Designing a minibinder against a Clostridium DUF3006 protein

The target is a DUF3006 domain-containing protein from Clostridium, possibly just one domain of it. The binder is a helical minibinder of 76 residues.

Target sequence: MKESHFIVDRIEGRSLVLQNRNAEIIIIDKTNVEDEVSEGDILVKISKNRYIVNREETDKRKTKIDNLMKGMWED

Starting binder: SAEAFARAVKNGEKLLEFIRRLIASGKLSVDARIIAEGLAEQVERVLKERHKYSAAELARENRRLARLFYFVVLLQ

Co-folded model of the target and the binder:
């Protein structure tokens, strides 16, 4: 499950535009993900054409991003 | 609103400045620098084309690009 993490960059209709840790773009169908998906979610590839949302990692990174932006956006 | 739009523009400018400062720092590997430069170009393009966005859309783009930057560059 490690090394198979992807961020949901954006959602375009039925397609999810993902990036891996090397910024490589990967496009998959929403049906390849068992869970409901939002932009910024961290996905884990569990087999060919099957992804799940890693909720723990998603929440952790959301917090880190919020903290980064808070320090950057404010004065 | 006009105030929200101005805030989103300013936040985009701060994100761009942060990425450029990191590139200039010399701390990034060659591969990470190339990725960071591409992200800076995307932020710059959004700012140049800001007239195409509502305040909410611009704020969403800022957050999207910050998420990518964090995921791809800062965790390298």
């Amino acid at each position: 499950m490690k090394e198979s993490h992807f961020i949901v960059d954006r959602i375009e209709g039925r397609s999810l535009v993902l990036q891996n840790r090397n910024a490589e773009i990967i496009i998959i169908d929403k049906t390849n993900v068992e869970d409901e998906v939002s932009e910024g979610d961290i996905l884990v590839k569990i087999s060919k054409n099957r992804y799940i949302v890693n909720r723990e990692e998603t929440d952790k990174r959301k917090t880190k991003i919020d903290n980064l932006m808070k320090g950057m956006w404010e004065d | 609103s006009a105030e929200a739009f101005a805030r989103a523009v300013k936040n985009g400018e701060k994100l761009l400045e942060f990425i450029r400062r990191l590139i200039a720092s010399g701390k990034l590997s060659v591969d990470a620098r190339i990725i960071a430069e591409g992200l800076a170009e995307q932020v710059e393009r959004v700012l140049k084309e800001r007239h195409k966005y509502s305040a909410a859309e611009l704020a969403r783009e800022n957050r999207r690009l910050a998420r990518l930057f964090y995921f791809v560059v800062l965790l390298q």

The site on the target combines strands and loops, including Ile7, Asp9 and Arg21, with a helical stretch that runs from the basic Arg61 and Lys64 to the hydrophobic Ile65, Leu68, Met69, Met72 and Trp73. The binder meets it mainly with helices 1 and 3.

Nothing here is measured; every structure and outcome is a computed prediction. Each round edits the incumbent, the best binder so far, and edits carry forward only when they produce a new incumbent.

1. Q: Binder Tyr70, in helix 3, lies against target Lys64 and Ile65. Can you tell me whether Y70D improves or worsens binding?

A: It greatly improves predicted binding and gives a new incumbent. Asp70 still touches target Ile65 and forms a salt bridge with Arg61. A small acid probably suits this basic patch better than an aromatic ring does.

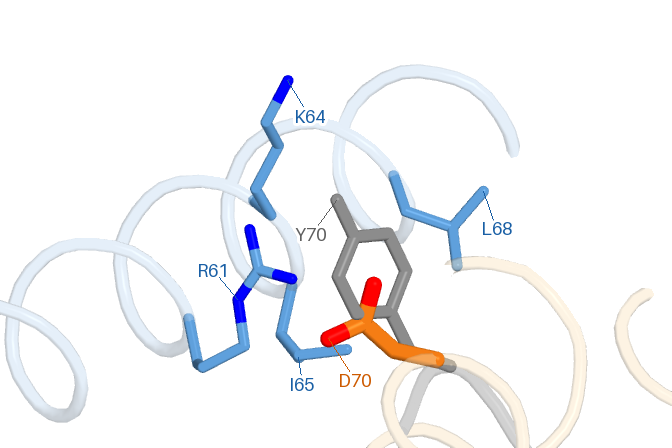
Y70D near target Arg61, Lys64 and Ile65, with the old side chain gray, the new one orange and target residues blue. In every panel, a dashed line is a polar contact in that particular model; the text goes by what most predictions agree on, which may be fewer bonds.

2. Q: Binder Arg67, in helix 3, pairs with target Glu39 and touches Gly40. Is R67G a neutral change as far as binding goes?

A: No, it is predicted to be detrimental. Gly67 only grazes target Ile7 and Ile65. Losing the side chain's contacts is the likely cost, and glycine may also loosen the helix.

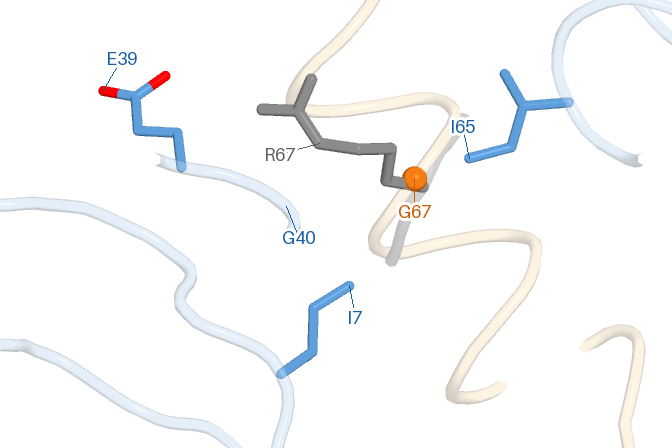
R67G with target Ile7, Glu39, Gly40 and Ile65.

3. Q: Binder Phe71, in helix 3, nestles among target His5, Phe6, Ile7, Asn20, Arg21 and Ile42. Does the F71E variant lose affinity?

A: Yes, much of the predicted affinity is lost. Glu71 touches target Ile7, hydrogen-bonds to His5 and forms salt bridges with Arg21 and Arg61. These polar links apparently cannot replace a ring filling a partly hydrophobic pocket.

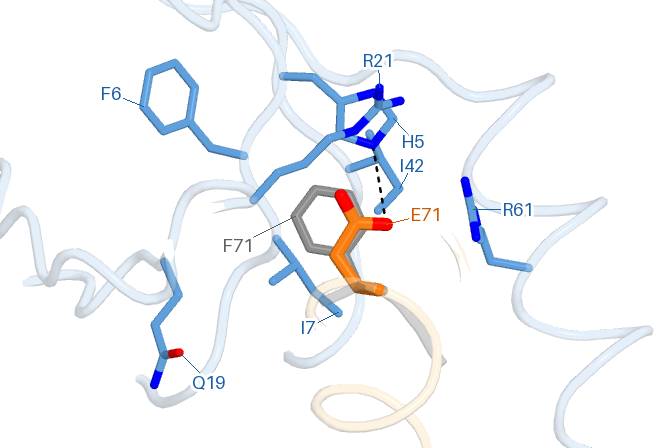
F71E with target His5, Ile7, Arg21 and Arg61.

4. Q: In binder helix 1, Arg7 brushes target Asp75, while Lys14 touches target Met72 and hydrogen-bonds to its backbone. Ile35, in helix 2, rests on target Asn22 and Ala23. After R7K, K14L and I35F, how well does this binder bind?

A: Far less well, by prediction. Phe35 meets target Gln19, Arg21 and Ala23, binder Leu14 lacks the hydrogen bond, and Lys7 stays peripheral. The binder shifts on the target, perhaps to accommodate the ring, but no single edit can be blamed.

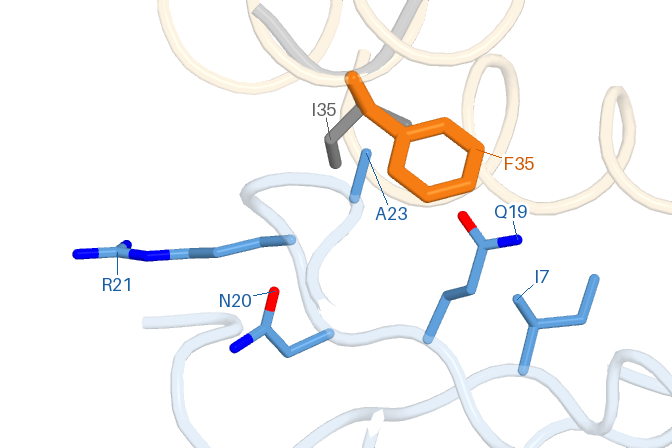
I35F with target Gln19, Arg21 and Ala23, the old binder laid onto the new pose.

5. Q: Binder Lys14 contacts target Met72, Ile35 contacts target Asn22 and Ala23, and Phe71 fills its pocket. What is the binding outcome of K14I, I35T and F71V?

A: Impaired binding is predicted. Ile14 only skims target Leu68, Thr35 has no lasting contact, and Val71 touches target Met1, Ile7 and Arg61. An underfilled pocket is plausible, though the other edits also give up contacts.

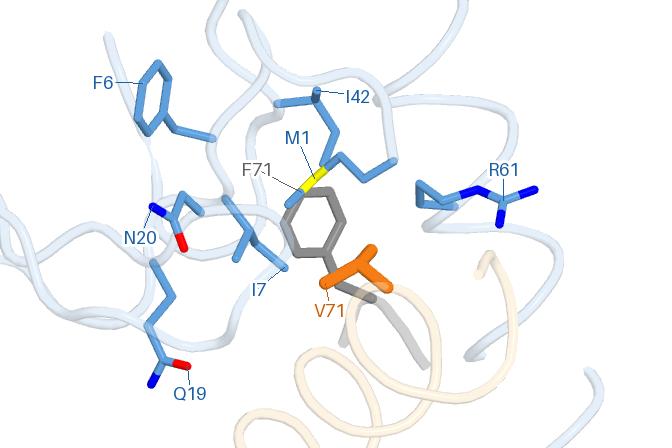
F71V with target Met1, Ile7, Ile42 and Arg61.

6. Q: Binder Asn11, in helix 1, touches target Trp73. In helix 3, Arg63 pairs with target Asp66, and Arg64 with target Asp9. How does a variant with N11T, R63K and R64M fare against the incumbent?

A: It fares worse in the model. Thr11 and Lys63 keep those partners, while Met64 lies against target Ile7, Asp9, Glu39 and Gly40. The lost salt bridge to Asp9 may matter, but its effect is not isolated.

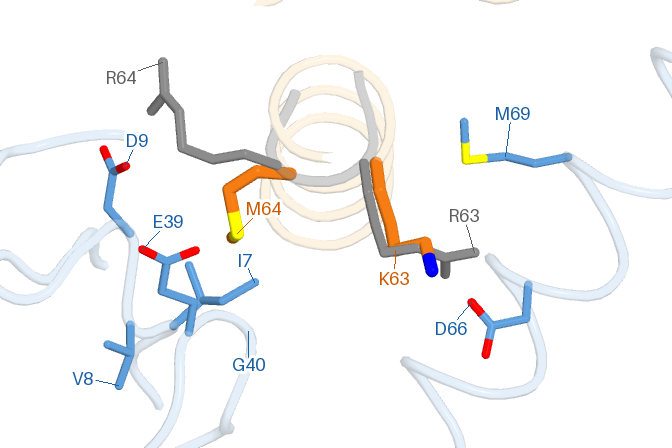
R64M and R63K with target Asp9, Glu39, Asp66 and Met69.

7. Q: Binder Lys14 contacts target Met72, Asp70 pairs with target Arg61, and Val72, in helix 3, touches target Ala23. Do K14I, D70F and V72L together improve or worsen binding?

A: They worsen predicted binding. Phe70 lies on target Ile65, Leu68 and Met69, Leu72 adds target Arg21, and Ile14 touches target Met72 without a hydrogen bond. The added packing may not repay the lost salt bridge, though any of the edits could contribute.

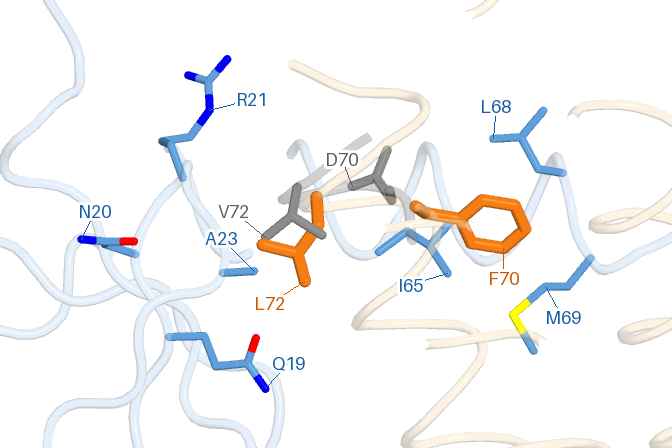
D70F and V72L with target Arg21, Ala23, Ile65, Leu68 and Met69.

8. Q: Binder Leu68, in helix 3, rests against target Asp9 and Gln19. Is L68K a neutral change?

A: No, it is computed to be detrimental. Lys68 keeps both neighbours and adds a salt bridge with target Asp9. Stripping water from a charge at this spot may cost more than the pairing returns.

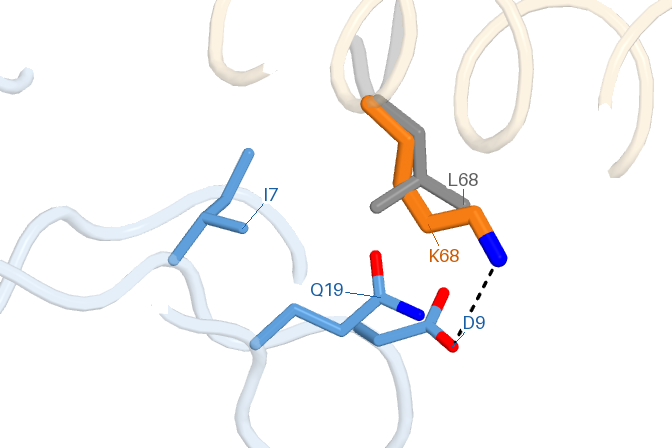
L68K with target Ile7, Asp9 and Gln19.

9. Q: Binder Phe71 occupies the pocket around target Phe6, Ile7 and Ile42. Does the F71L variant lose affinity?

A: Yes, a large loss is predicted. The variant cannot be placed reliably on the target, so its contacts are unknown. Hydrophobicity alone seems insufficient here, and the ring's size and flat shape probably matter.

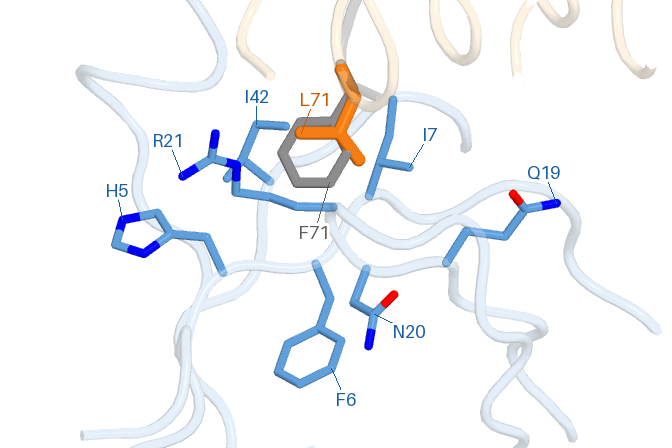
F71L with target His5, Phe6, Ile7 and Ile42.

10. Q: Gln76, the binder's terminal residue, lightly brushes target Arg21. After Q76W, how well does this binder bind?

A: It is expected to bind far less well. The model finds no trustworthy arrangement for the complex, so contacts cannot explain why such a peripheral edit costs so much.

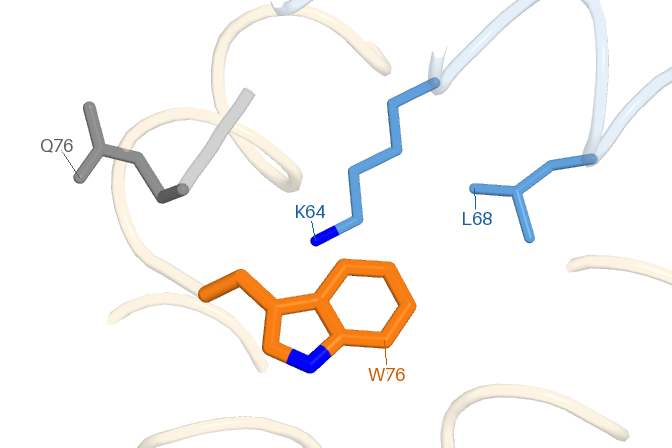
Q76W with target Lys64 and Leu68, the old binder laid onto the new pose.

11. Q: Binder Leu68 sits against target Asp9 and Gln19. How would you characterise the binding outcome of L68N?

A: Impaired binding, as modelled. Asn68 hydrogen-bonds to target Asp9 but gives up leucine's packing. Taken with L68K, this suggests that the position prefers a nonpolar side chain despite its polar neighbours.

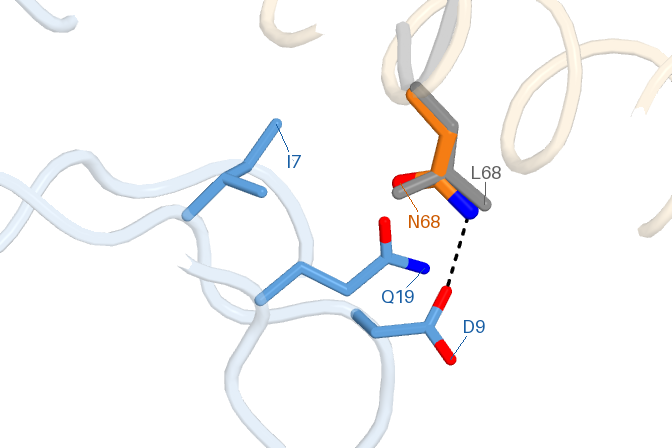
L68N with target Ile7, Asp9 and Gln19.

12. Q: Binder Ala66, in helix 3, scarcely reaches target Ile65. Could you describe how A66L fares compared with the incumbent?

A: It fares better in the prediction and becomes the incumbent. Leu66 contacts target Ile65, Leu68, Met72 and Trp73, probably filling hydrophobic space that alanine leaves empty. Binder Asn11 also gains a backbone hydrogen bond to target Trp73.

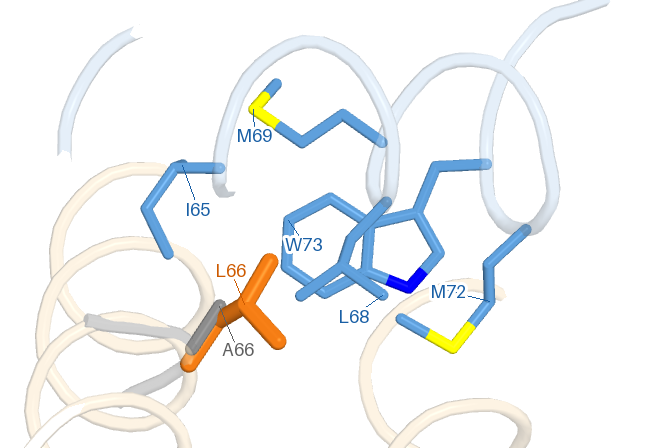
A66L with target Ile65, Leu68, Met72 and Trp73.

13. Q: Binder Asn11 touches target Trp73 and makes a backbone hydrogen bond to it. Does N11L improve or worsen binding?

A: Neither; the prediction looks neutral, and the incumbent stays. Leu11 touches target Met69, Met72 and Trp73, but binder Leu15, Asn62 and Leu66 lose contact with that tryptophan. Gains and losses seem to cancel.

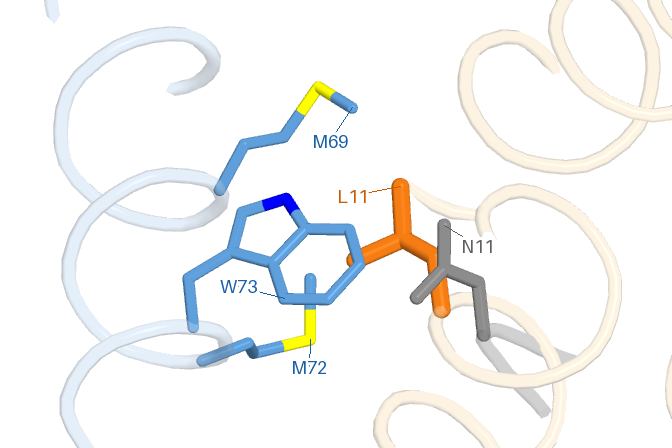
N11L with target Met69, Met72 and Trp73.

14. Q: Binder Leu15, in helix 1, touches target Trp73, Arg63 touches target Met69, and Val72 touches target Ala23. Is the combination of L15F, R63V and V72T neutral?

A: No, it is predicted to be beneficial, and this variant becomes the incumbent. Phe15 spans target Met72 and Trp73, while Val63 and Thr72 keep the same partners. Binder Leu74 now reaches target Leu68, although salt bridges to target Glu39 disappear. Better hydrophobic packing may be responsible, but the credit belongs to the set.

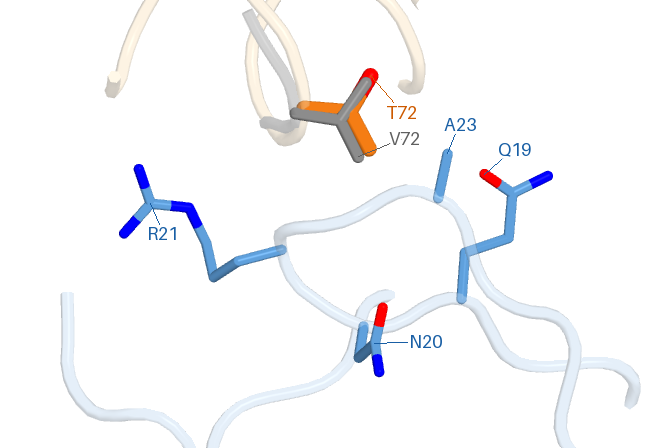
V72T with target Gln19, Asn20, Arg21 and Ala23.

15. Q: Binder Asn11 contacts target Trp73, and Ile35 contacts target Asn22 and Ala23. Leu75, ending helix 3, touches target Arg21 and Arg61. Does a variant with N11Y, I35S and L75W lose affinity?

A: Yes, predicted affinity is lost. Trp75 spreads onto target Lys2, His5 and Ile42 and hydrogen-bonds to Glu57. However, binder Ser35 hardly reaches the target, and binder positions 11 and 76 lose hydrogen bonds. These losses may outweigh the wider contact, though the edits cannot be separated.

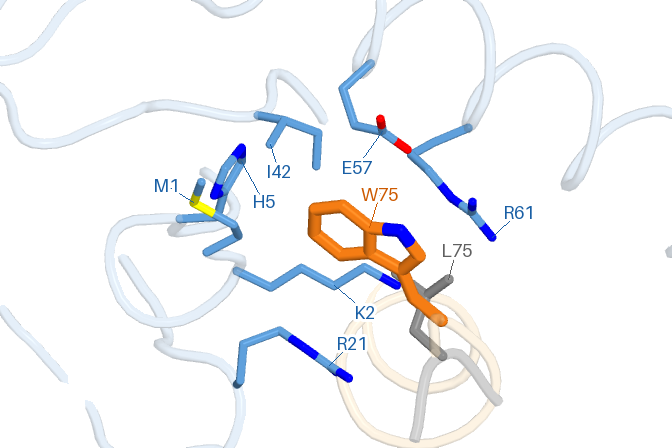
L75W with target Lys2, His5, Arg21, Glu57 and Arg61.

16. Q: Binder Phe18, in helix 1, leans on target Met72. After F18W, how well does this binder bind?

A: About as well as before, by prediction, so the incumbent stays. Trp18 adds target Leu68, while binder Leu74 loses that same partner. The larger ring may simply redistribute the packing.

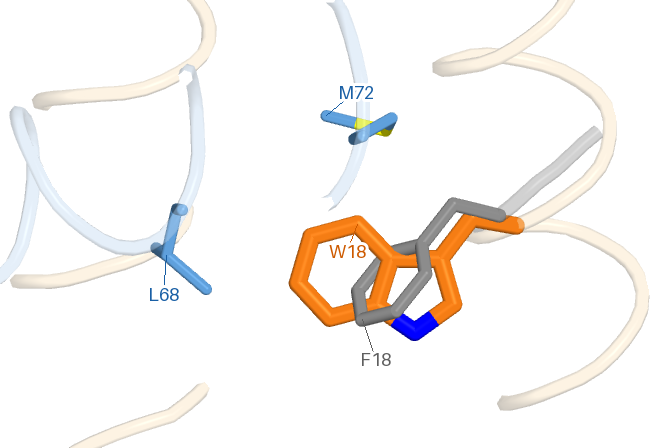
F18W with target Leu68 and Met72.

17. Q: Binder Arg7 pairs with target Asp75, Lys14 touches target Met72 and Trp73, and Phe18 touches target Met72. What is the binding outcome of R7K, K14I and F18L?

A: Essentially unchanged binding is predicted, and the edits are not kept. Lys7 trades the salt bridge for a hydrogen bond to the backbone of target Trp73. Ile14 and Leu18 retain the old partners, which may explain the tolerance.

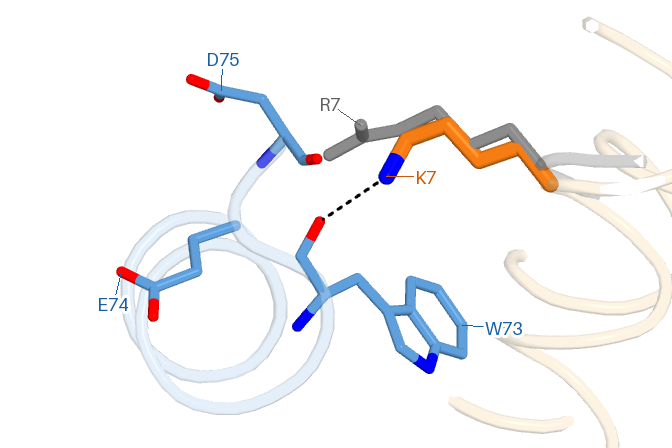
R7K with target Trp73, Glu74 and Asp75.

18. Q: Binder Lys14 lies along target Met72 and Trp73. How does K14R fare compared with the incumbent?

A: About equally in the model, so the incumbent stands. Arg14 hydrogen-bonds to the backbone of target Met72 and pairs with Asp75. Such links at the target's tail may add little because water competes for them.

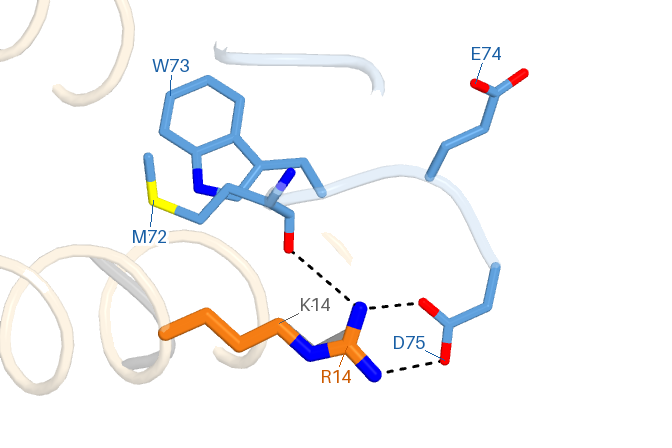
K14R with target Met72, Trp73 and Asp75.

19. Q: Binder Asp70 pairs with target Arg61 and touches Ile65. Can you tell me whether D70Y improves or worsens binding?

A: It greatly worsens predicted binding. Tyr70 touches target Arg61, Lys64, Ile65 and Leu68, but the salt bridge is gone, as are the backbone hydrogen bonds from binder Phe71 and Leu75 to target Arg21. This mirrors round 1 and suggests that aspartate helps seat the end of helix 3.

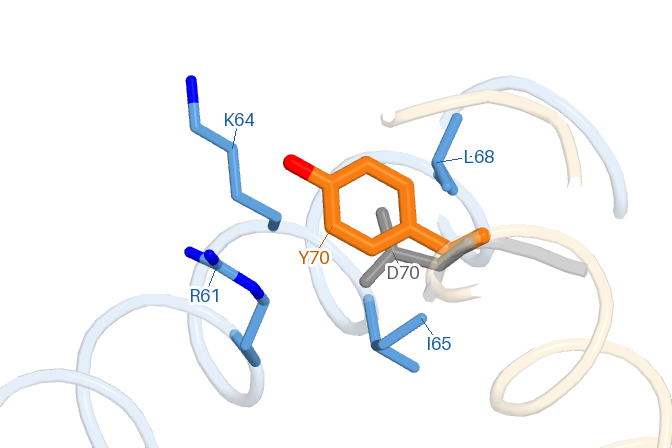
D70Y with target Arg61, Lys64, Ile65 and Leu68.

The best design overall is the incumbent from round 14, carrying L15F, R63V, A66L, Y70D and V72T. It is predicted to bind far better than the starting binder, and its interface is modelled with confidence.

Final binder: SAEAFARAVKNGEKFLEFIRRLIASGKLSVDARIIAEGLAEQVERVLKERHKYSAAELARENVRLLRLFDFTVLLQ

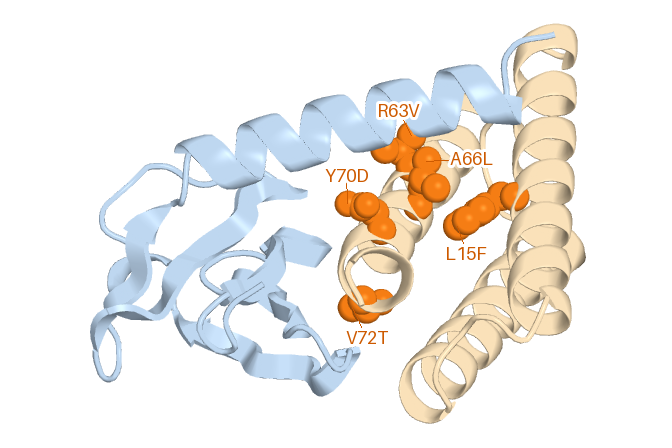
The whole final complex, with the target pale blue, the binder pale orange and side chains that differ from the start as orange spheres.

What does this target want from a binder? The predictions favor an interface carried by helix 3. They favor phenylalanine at binder position 71, in the pocket around target Phe6, Ile7 and Ile42, and aspartate at 70, facing target Arg61. Leucine is preferred at 66, against the target's hydrophobic helix, and at 68, over target Asp9 and Gln19. Arginine does better than glycine at 67. Support for binder Arg64, and for Phe15, Val63 and Thr72 as a set, comes only from combined edits.

Helix 1 appears more forgiving, with several substitutions at 7, 11, 14 and 18 tolerated while it still covers target Met72 and Trp73. The predictions argue against glutamate or a smaller aliphatic residue at 71, an aromatic at 70, polar side chains at 68 and tryptophan at 76. At 68 and 71, they favor keeping well-fitted nonpolar packing over trading it for a new salt bridge or hydrogen bond.